The target is a transcriptional regulator from Pseudobutyrivibrio that contains an XRE-family helix-turn-helix domain.

Target sequence: MDTLMTGKDFIARLDELLNERCMSDSDIHKKVKLSSGTISKMRSNGSDPTFRTIQLVCIALGVSLSEFFDTNKKPQNGDYFSEYELELVALSRKANPEQKGRLQAYAEGLVGN

Starting binder sequence: METIKEEFKKVFDKLQKKVEEKAKNGKEEDSEVEFLLQFLRETKESAKAGDDKEPIKKAISFMKFLIKAL

The predicted pose of the binder on its target:
């Protein structure tokens, strides 16, 4: 009955994808012609976006509409790993023990552990 | 299951109609139309392949959201 998606749901999904890609709202504005207040207003108001806004966000994230709304959900590589995470795994596997230590220390410093 | 698939078809057809109307009315919106047509094809294929109600419910919600956005 109340399966209607709203701007709040759009923003929640947007935040998930931004986090996966280590991007911010600013990175979206750099990649596409979207006015700089559009996303923050949606966050504040929960307002529904126009389709043009939806398309531009998808373009900036590099995803299809299906990927954005997760309509083709299927586990890949143990359900944990985004394409971004797989790239980090690949880098880790190339790193020697000294480089691995430096990568770990850098990452822990960034995320505050 | 039959009720949710009936809802899917109803919403899918409504979205498809809006996309076709958009294609007739604006040449500058051709990239938007192609984006939507690809979504429609993928969503239809996923609904056929799905063995769960949840993906179909998500697709319905998303299609309704797109209809509002158009």
């Amino acid at each position: 009955m109340d399966t209607l998606m709203t701007g709040k749901d759009f923003i929640a999904r947007l935040d998930e994808l931004l986090n996966e890609r280590c991007m911010s709202d600013s990175d979206i504005h750099k990649k596409v012609k979207l006015s700089s207040g559009t996303i923050s207003k949606m966050r504040s108001n929960g307002s529904d976006p126009t389709f043009r806004t939806i398309q531009l966000v998808c373009i900036a994230l590099g995803v299809s509409l299906s990927e954005f709304f997760d309509t083709n959900k299927k586990p890949q590589n143990g359900d944990y790993f985004s394409e971004y995470e797989l790239e980090l795994v690949a880098l880790s596997r190339k790193a020697n023990p000294e480089q691995k230590g430096r990568l770990q220390a850098y990452a822990e410093g960034l995320v505050g552990n | 299951m039959e009720t949710i698939k009936e809802e899917f078809k109803k919403v899918f057809d409504k979205l498809q109609k809006k996309v076709e109307e958009k294609a007739k009315n604006g040449k500058e919106e051709d990239s938007e139309v192609e984006f939507l047509l690809q979504f429609l094809r993928e969503t239809k294929e996923s609904a056929k392949a799905g063995d769960d109600k949840e993906p179909i419910k998500k697709a319905i919600s998303f299609m309704k959201f797109l209809i509002k956005a158009l």

No affinity measurements support what follows; the structures and outcomes are all computed predictions.

The first trial combined Glu32Tyr, Glu42His and Lys58Tyr, and it underperformed the parent, here the starting design, by a wide margin in silico. In the binder's second helix, Glu32 had lain against target Phe51 and Glu42 had hydrogen-bonded to target Ser66; in the third, Lys58 had formed a salt bridge with target Asp70. The variant could not be placed reliably. Tyrosine cannot replace that positive charge, but no single mutation could be blamed.

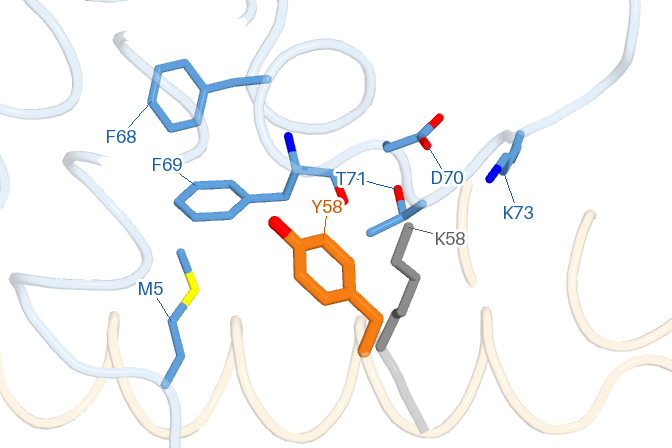
Lys58Tyr laid onto the parent's pose near target Phe69, Asp70 and Thr71, with the old side chain gray, the new one orange and target residues blue. These views use one predicted model apiece and draw its polar contacts as dashes; a bond that most other predictions lack is treated as absent in the text.

Phe35Ala, Phe39His and Lys68Ile together also underperformed heavily in silico. Binder Phe35 had covered target Phe51, Gln55, Cys58 and Leu65, and Phe39 had shared that leucine. Binder Lys68 had paired with target Asp48 and hydrogen-bonded to the Met5 backbone. Giving up hydrophobic surface and a charge pair at once may explain why no convincing complex emerged.

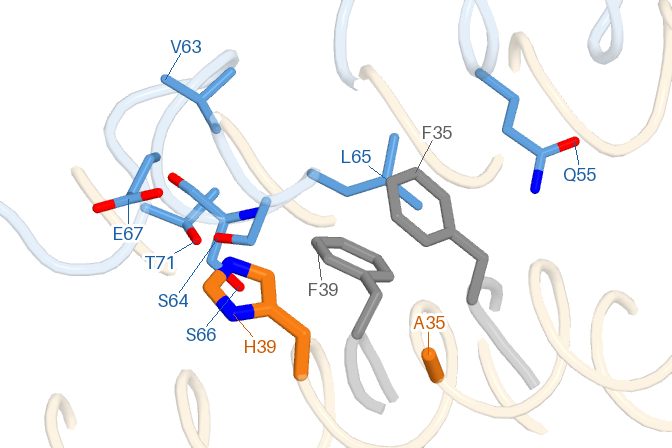
Phe35Ala and Phe39His laid onto the parent's pose, facing target Gln55, Leu65 and Ser66.

On its own, Phe65Val underperformed in silico. From the binder's third helix, the phenylalanine had reached into a largely hydrophobic pocket lined by target Met5, Thr6, Phe10, Pro49, Ile54 and Phe69. Valine touched only Thr6 and Phe69, and binder Lys68 lost its hydrogen bond to the Met5 backbone. A short, branched side chain was apparently too small to fill the space.

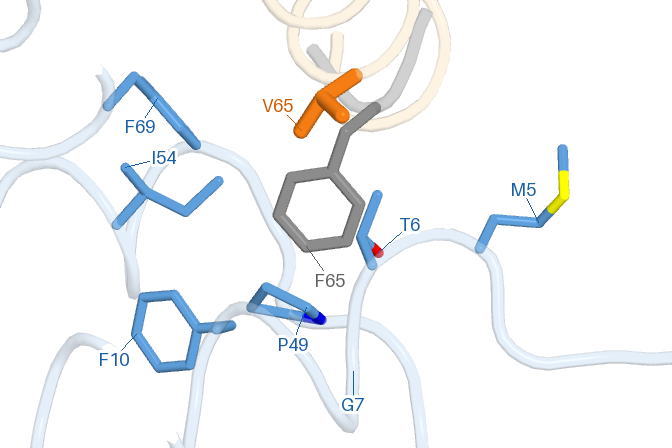
Phe65Val among target Met5, Phe10, Pro49, Ile54 and Phe69.

A trial of Phe35Ser, Ala69Ser and Leu70Phe came out level with the parent in silico and was not kept. Binder Ser35 traded the ring's broad packing for a hydrogen bond to target Gln55. At the binder's C-terminus, Ser69 preserved alanine's contacts with target Thr50 and Phe51, including the main-chain hydrogen bond to Phe51, and Phe70 met that ring as leucine had. Either Phe35 was dispensable or the other mutations compensated.

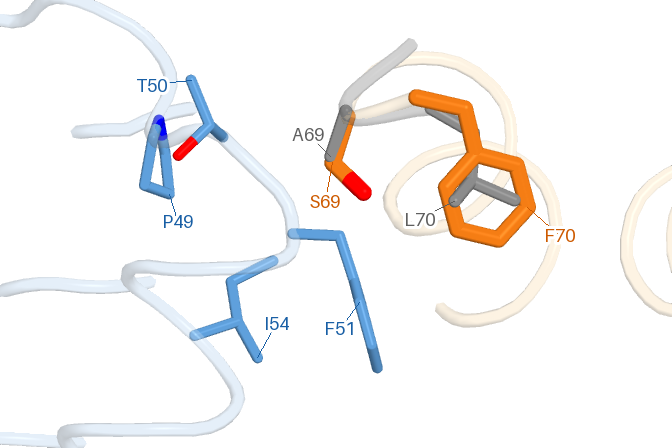
Ala69Ser and Leu70Phe beside target Thr50 and Phe51.

Pro55Asp, in the binder's third helix, made no appreciable difference in silico. Neither proline nor aspartate held a lasting contact with the target, and the parent stayed as it was.

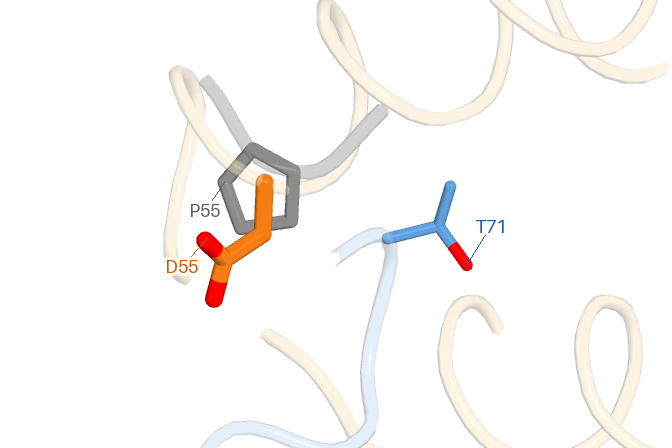
Pro55Asp with target Thr71.

With Phe35Thr, Phe39Thr and Phe65Leu, the binder underperformed severely in silico. The first two rings had rested on target Leu65 and the third had occupied the Phe10 pocket. All became smaller, and the variant found no dependable binding position. The valine result made the loss of binder Phe65 a likely contributor, though this trial did not isolate it.

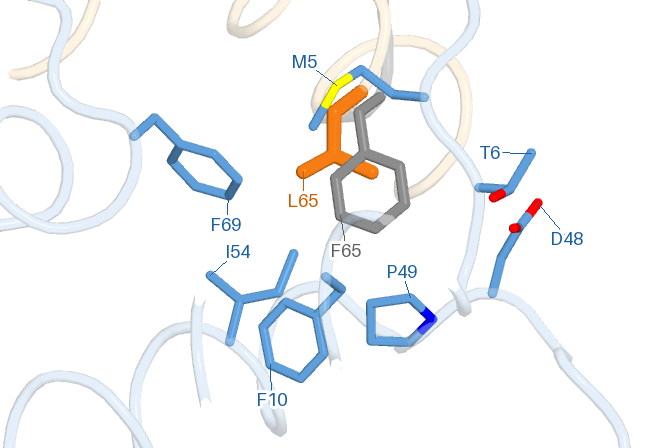
Phe65Leu near target Phe10, Pro49, Ile54 and Phe69.

Glu42Asp matched the parent in silico and was not adopted. The shorter acid on the binder's second helix kept the hydrogen bond to target Ser66 and also nestled against it. Either length of carboxylate seemed able to serve that serine.

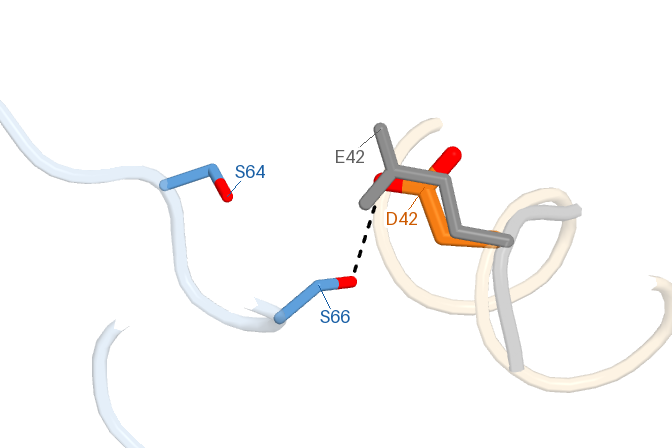
Glu42Asp beside target Ser64 and Ser66.

Next came Ser31Asn, Lys58Arg and Phe65Thr, which underperformed in silico. Binder Ser31 had made a backbone hydrogen bond to target Gln55, which asparagine merely grazed. Arg58 only brushed target Asp70 and its neighbours, without lysine's salt bridge. Thr65 hydrogen-bonded to the target Met5 backbone but gave up the pocket packing. Binder Glu42 settled against target Ser66, while the hydrogen bonds from binder Lys68 to target Met5 and from binder Ala69 to target Phe51 disappeared. The losses were too widespread to assign to one mutation.

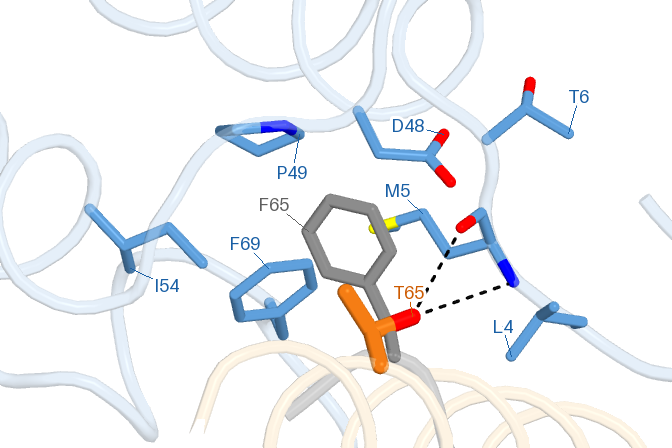
Phe65Thr with target Met5, Thr6, Pro49, Ile54 and Phe69.

The combination of Glu42Leu, Phe62Asn and Leu66Tyr underperformed by a large margin in silico. Leucine could not reproduce binder Glu42's hydrogen bond to target Ser66. In the third helix, Phe62 had contacted target Leu65 and Phe69, and Leu66 had contacted target Phe51. No trustworthy arrangement was predicted, perhaps because an amide and a bulky phenol suited this greasy surface poorly.

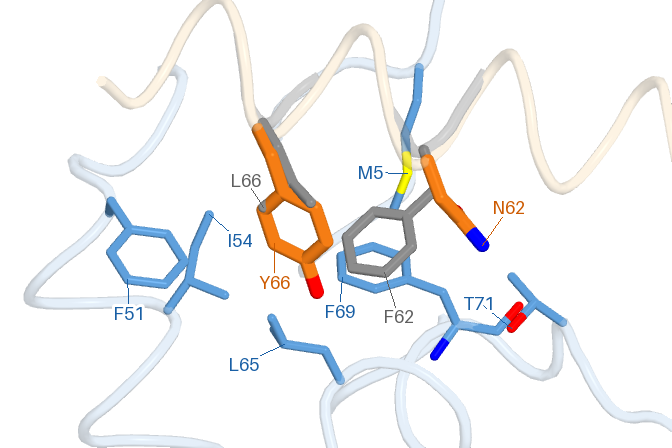
Phe62Asn and Leu66Tyr laid onto the parent's pose near target Phe51, Leu65 and Phe69.

Phe62Ala, Lys64Leu and Lys68Arg, all in the third helix, outperformed the parent in silico. Binder Ala62 kept the contact with target Phe69 but no longer reached Leu65. Leu64 had no persistent partner, whereas lysine had leaned on target Leu4. Arg68 retained both the salt bridge to target Asp48 and the hydrogen bond to the Met5 backbone.

Elsewhere, binder Phe39, Glu42 and Lys58 gained packing against target Thr71, Ser66 and Asp70, respectively. Removing a large ring may have let the helices settle closer to that stretch, although the credit belonged to the set as a whole. All three mutations were carried forward in the new parent.

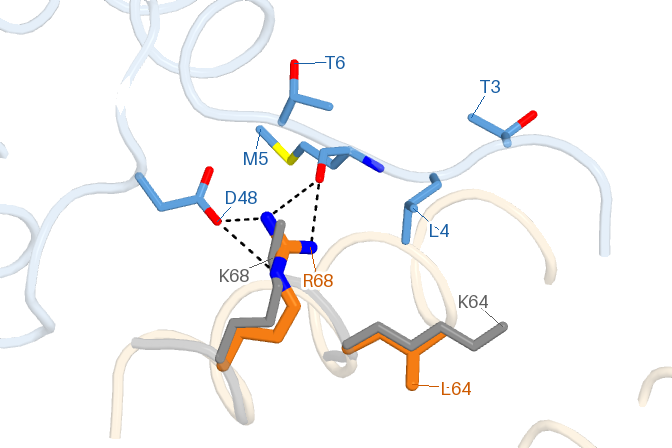
Lys68Arg and Lys64Leu alongside target Leu4, Met5 and Asp48.

Against this parent, Lys58His, Ser61Leu and Phe65Tyr underperformed badly in silico. Binder His58 lay against target Ser66, Phe69 and Asp70, with a hydrogen bond to Asp70 in place of the salt bridge. Leu61 made only glancing contacts and lacked the hydroxyl that had bonded to the backbone of target Thr3 and Met5. Tyr65 kept the pocket contacts apart from target Thr6.

The whole binder also shifted. Its residues 55, 62 and 66 picked up target Ser66, Leu65 and Ile54, respectively, but Ser31 lost its bond to target Gln55, and Phe35 left Gln55 and Cys58. Burying tyrosine's hydroxyl or losing the polar anchors could each have contributed.

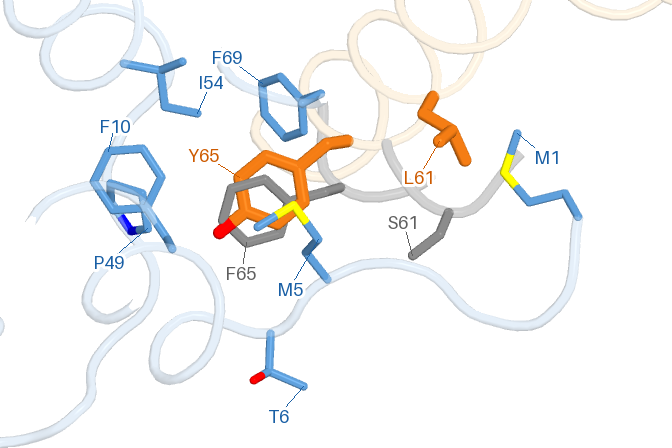
Phe65Tyr and Ser61Leu near target Met5, Phe10, Ile54 and Phe69.

In silico, the trial of Lys57Gly, Phe65Leu and Leu66Arg greatly underperformed as well. Binder Lys57 had only skimmed target Met1, but Phe65 had filled the pocket and Leu66 now lay against both target Phe51 and Phe69. The variant's placement was uncertain. Glycine tends to weaken a helix, leucine offers less surface than phenylalanine, and arginine brings charge to a nonpolar patch, so there were several plausible causes.

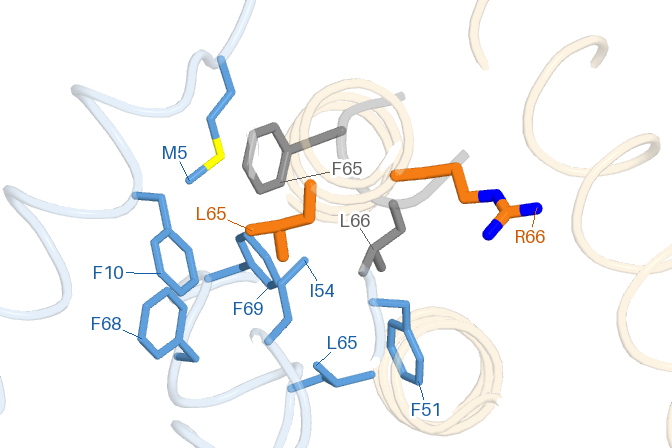
Phe65Leu and Leu66Arg laid onto the parent's pose among target Phe10, Phe51, Ile54 and Phe69.

Tested alone, Phe35Ala performed on a par with the parent in silico and was not retained. The binder's ring had spread over target Phe51, Gln55, Cys58 and Leu65, while alanine hardly reached Gln55 and Leu65. As the serine variant had suggested, this extensive contact added little to predicted binding. The earlier failure involving Phe35Ala therefore probably owed more to its companions, although the parent was different then.

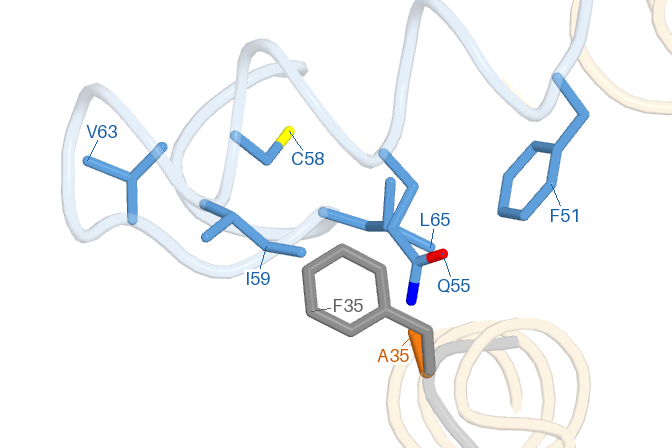
Phe35Ala facing target Phe51, Gln55, Cys58 and Leu65.

Lys48Gln left performance essentially unchanged in silico, and lysine stayed. This position on the binder's second helix had no regular target partner before or after, so removing its charge broke no interaction across the interface.

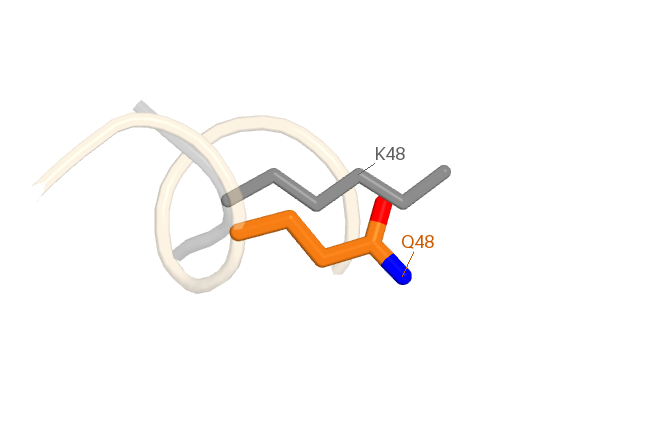
Lys48Gln, with no target residue close enough to be drawn.

The result for Lys9Ala was likewise neutral in silico, and it too was left behind. Neither the long charged side chain nor the methyl group engaged the target from this spot on the binder's first helix.

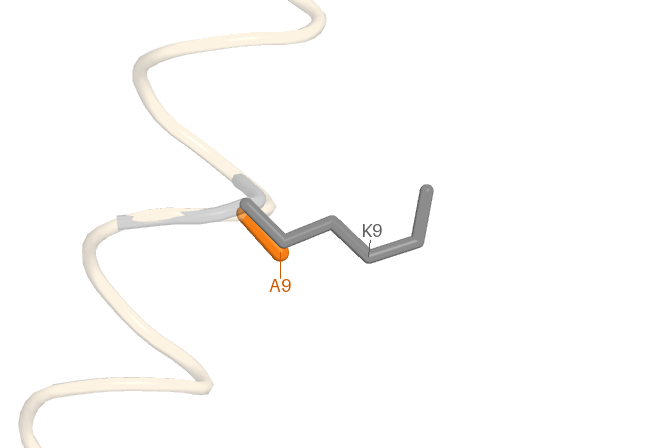
Lys9Ala, with no target residue near enough to appear.

Glu7Arg, also in the first helix, outperformed the parent in silico. The glutamate had made no sustained target contact, whereas arginine formed a salt bridge with Asp2 in the target's N-terminal loop. Binder Leu64 now packed against Asp2 as well. Reversing the charge probably turned an unhelpful neighbour of that acid into a partner, extending the interface. This variant became the parent.

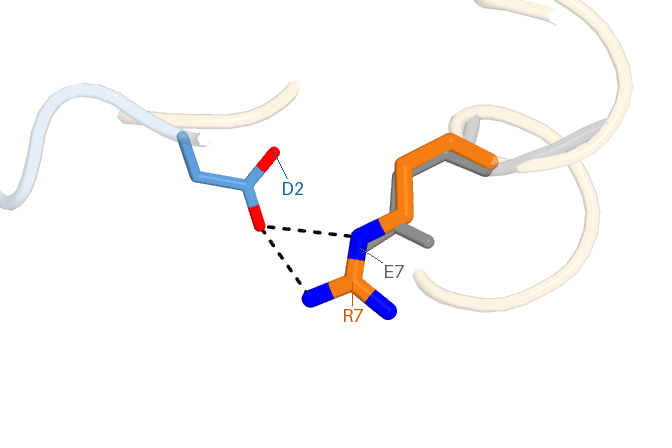
Glu7Arg with target Asp2.

The single mutation Leu66Glu underperformed drastically in silico. Leucine on the binder's third helix had packed against target Phe51 and Phe69; with glutamate, no credible docking was obtained. Burying a carboxylate among aromatic rings would be costly, and the result agreed with the failed combinations that had put tyrosine or arginine here.

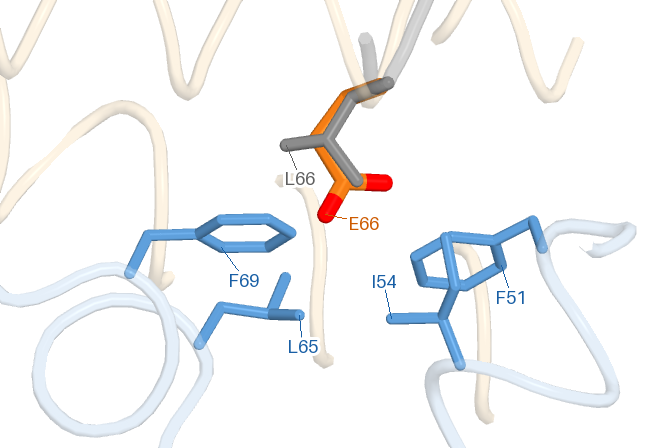
Leu66Glu laid onto the parent's pose among target Phe51, Ile54, Leu65 and Phe69.

Pro55Asp, tried again on the current parent, roughly tied with it in silico and was not kept. Where proline had lacked a stable partner, the binder's aspartate this time formed a salt bridge with target Lys73, while binder Phe39 lost touch with target Thr71. The changes may have cancelled, or a charge pair at this edge may simply have been worth little.

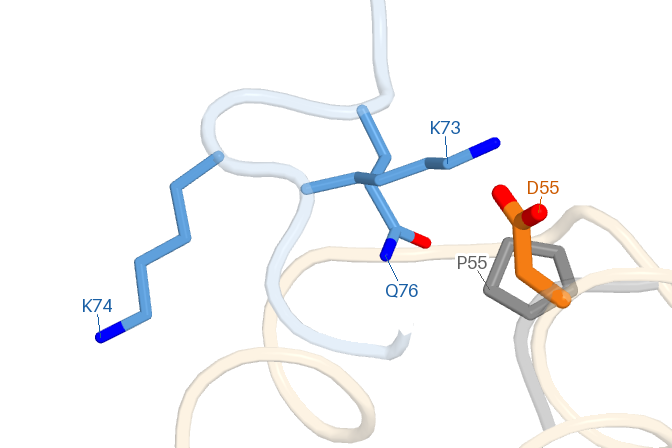
Pro55Asp near target Lys73, Lys74 and Gln76.

Lys14Glu, Lys17Ala and Glu42Asp together were comparable to the parent in silico and were not carried forward. Binder positions 14 and 17, in the first helix, had no consistent target contact in either form. Asp42 preserved glutamate's hydrogen bond and packing with target Ser66. The contact between binder Phe39 and target Thr71 lapsed again without evident cost.

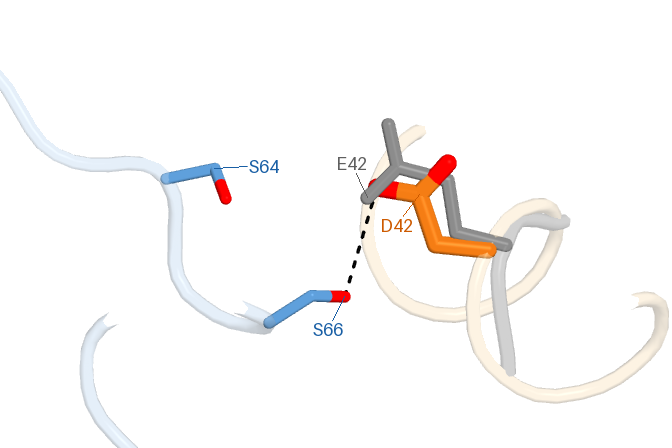
Glu42Asp next to target Ser64 and Ser66.

The best design overall thus carried Glu7Arg, Phe62Ala, Lys64Leu and Lys68Arg. It far outperformed the starting binder in silico, and its interface was predicted with confidence.

Final binder sequence: METIKERFKKVFDKLQKKVEEKAKNGKEEDSEVEFLLQFLRETKESAKAGDDKEPIKKAISAMLFLIRAL

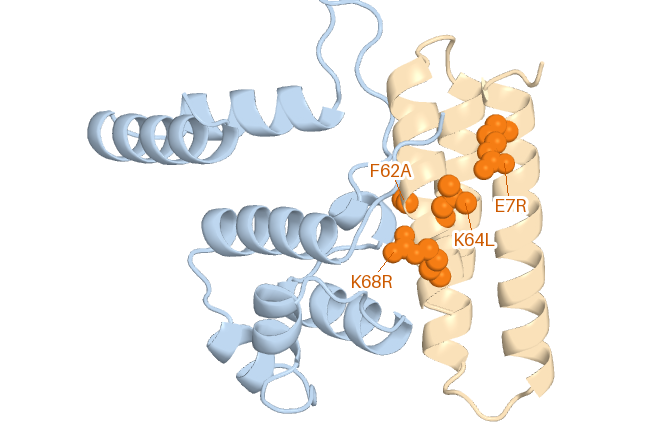
The whole final complex, with the target pale blue, the binder pale orange and the side chains that differ from the start shown as orange spheres.

For this target, the predictions favor a hydrophobic centre on the binder's third helix. Position 65 did best as phenylalanine, filling the pocket around target Met5, Phe10, Pro49, Ile54 and Phe69, and position 66 as leucine against target Phe51 and Phe69. These were the positions where single mutations hurt, and every variant altering either one underperformed. Nearby, alanine sufficed at binder position 62, and alanine or serine at 69 supported the main-chain hydrogen bond to target Phe51.

Around that centre, the predictions favor positive side chains facing the target's acids: binder Arg7 for Asp2, Lys58 for Asp70 and Arg68 for Asp48, with only Arg7 tested alone. The best design also kept binder Ser61 bonded to the target Thr3 backbone, Phe39 on target Leu65, and an acid at position 42 for target Ser66, though their individual worth remained unresolved. Binder Phe35 was replaceable despite its broad contact, and changes at 9, 14, 17, 48 and 55 brought no predicted gain. Above all, the modelled results argue against shrinking binder Phe65 or putting a charge in place of Leu66.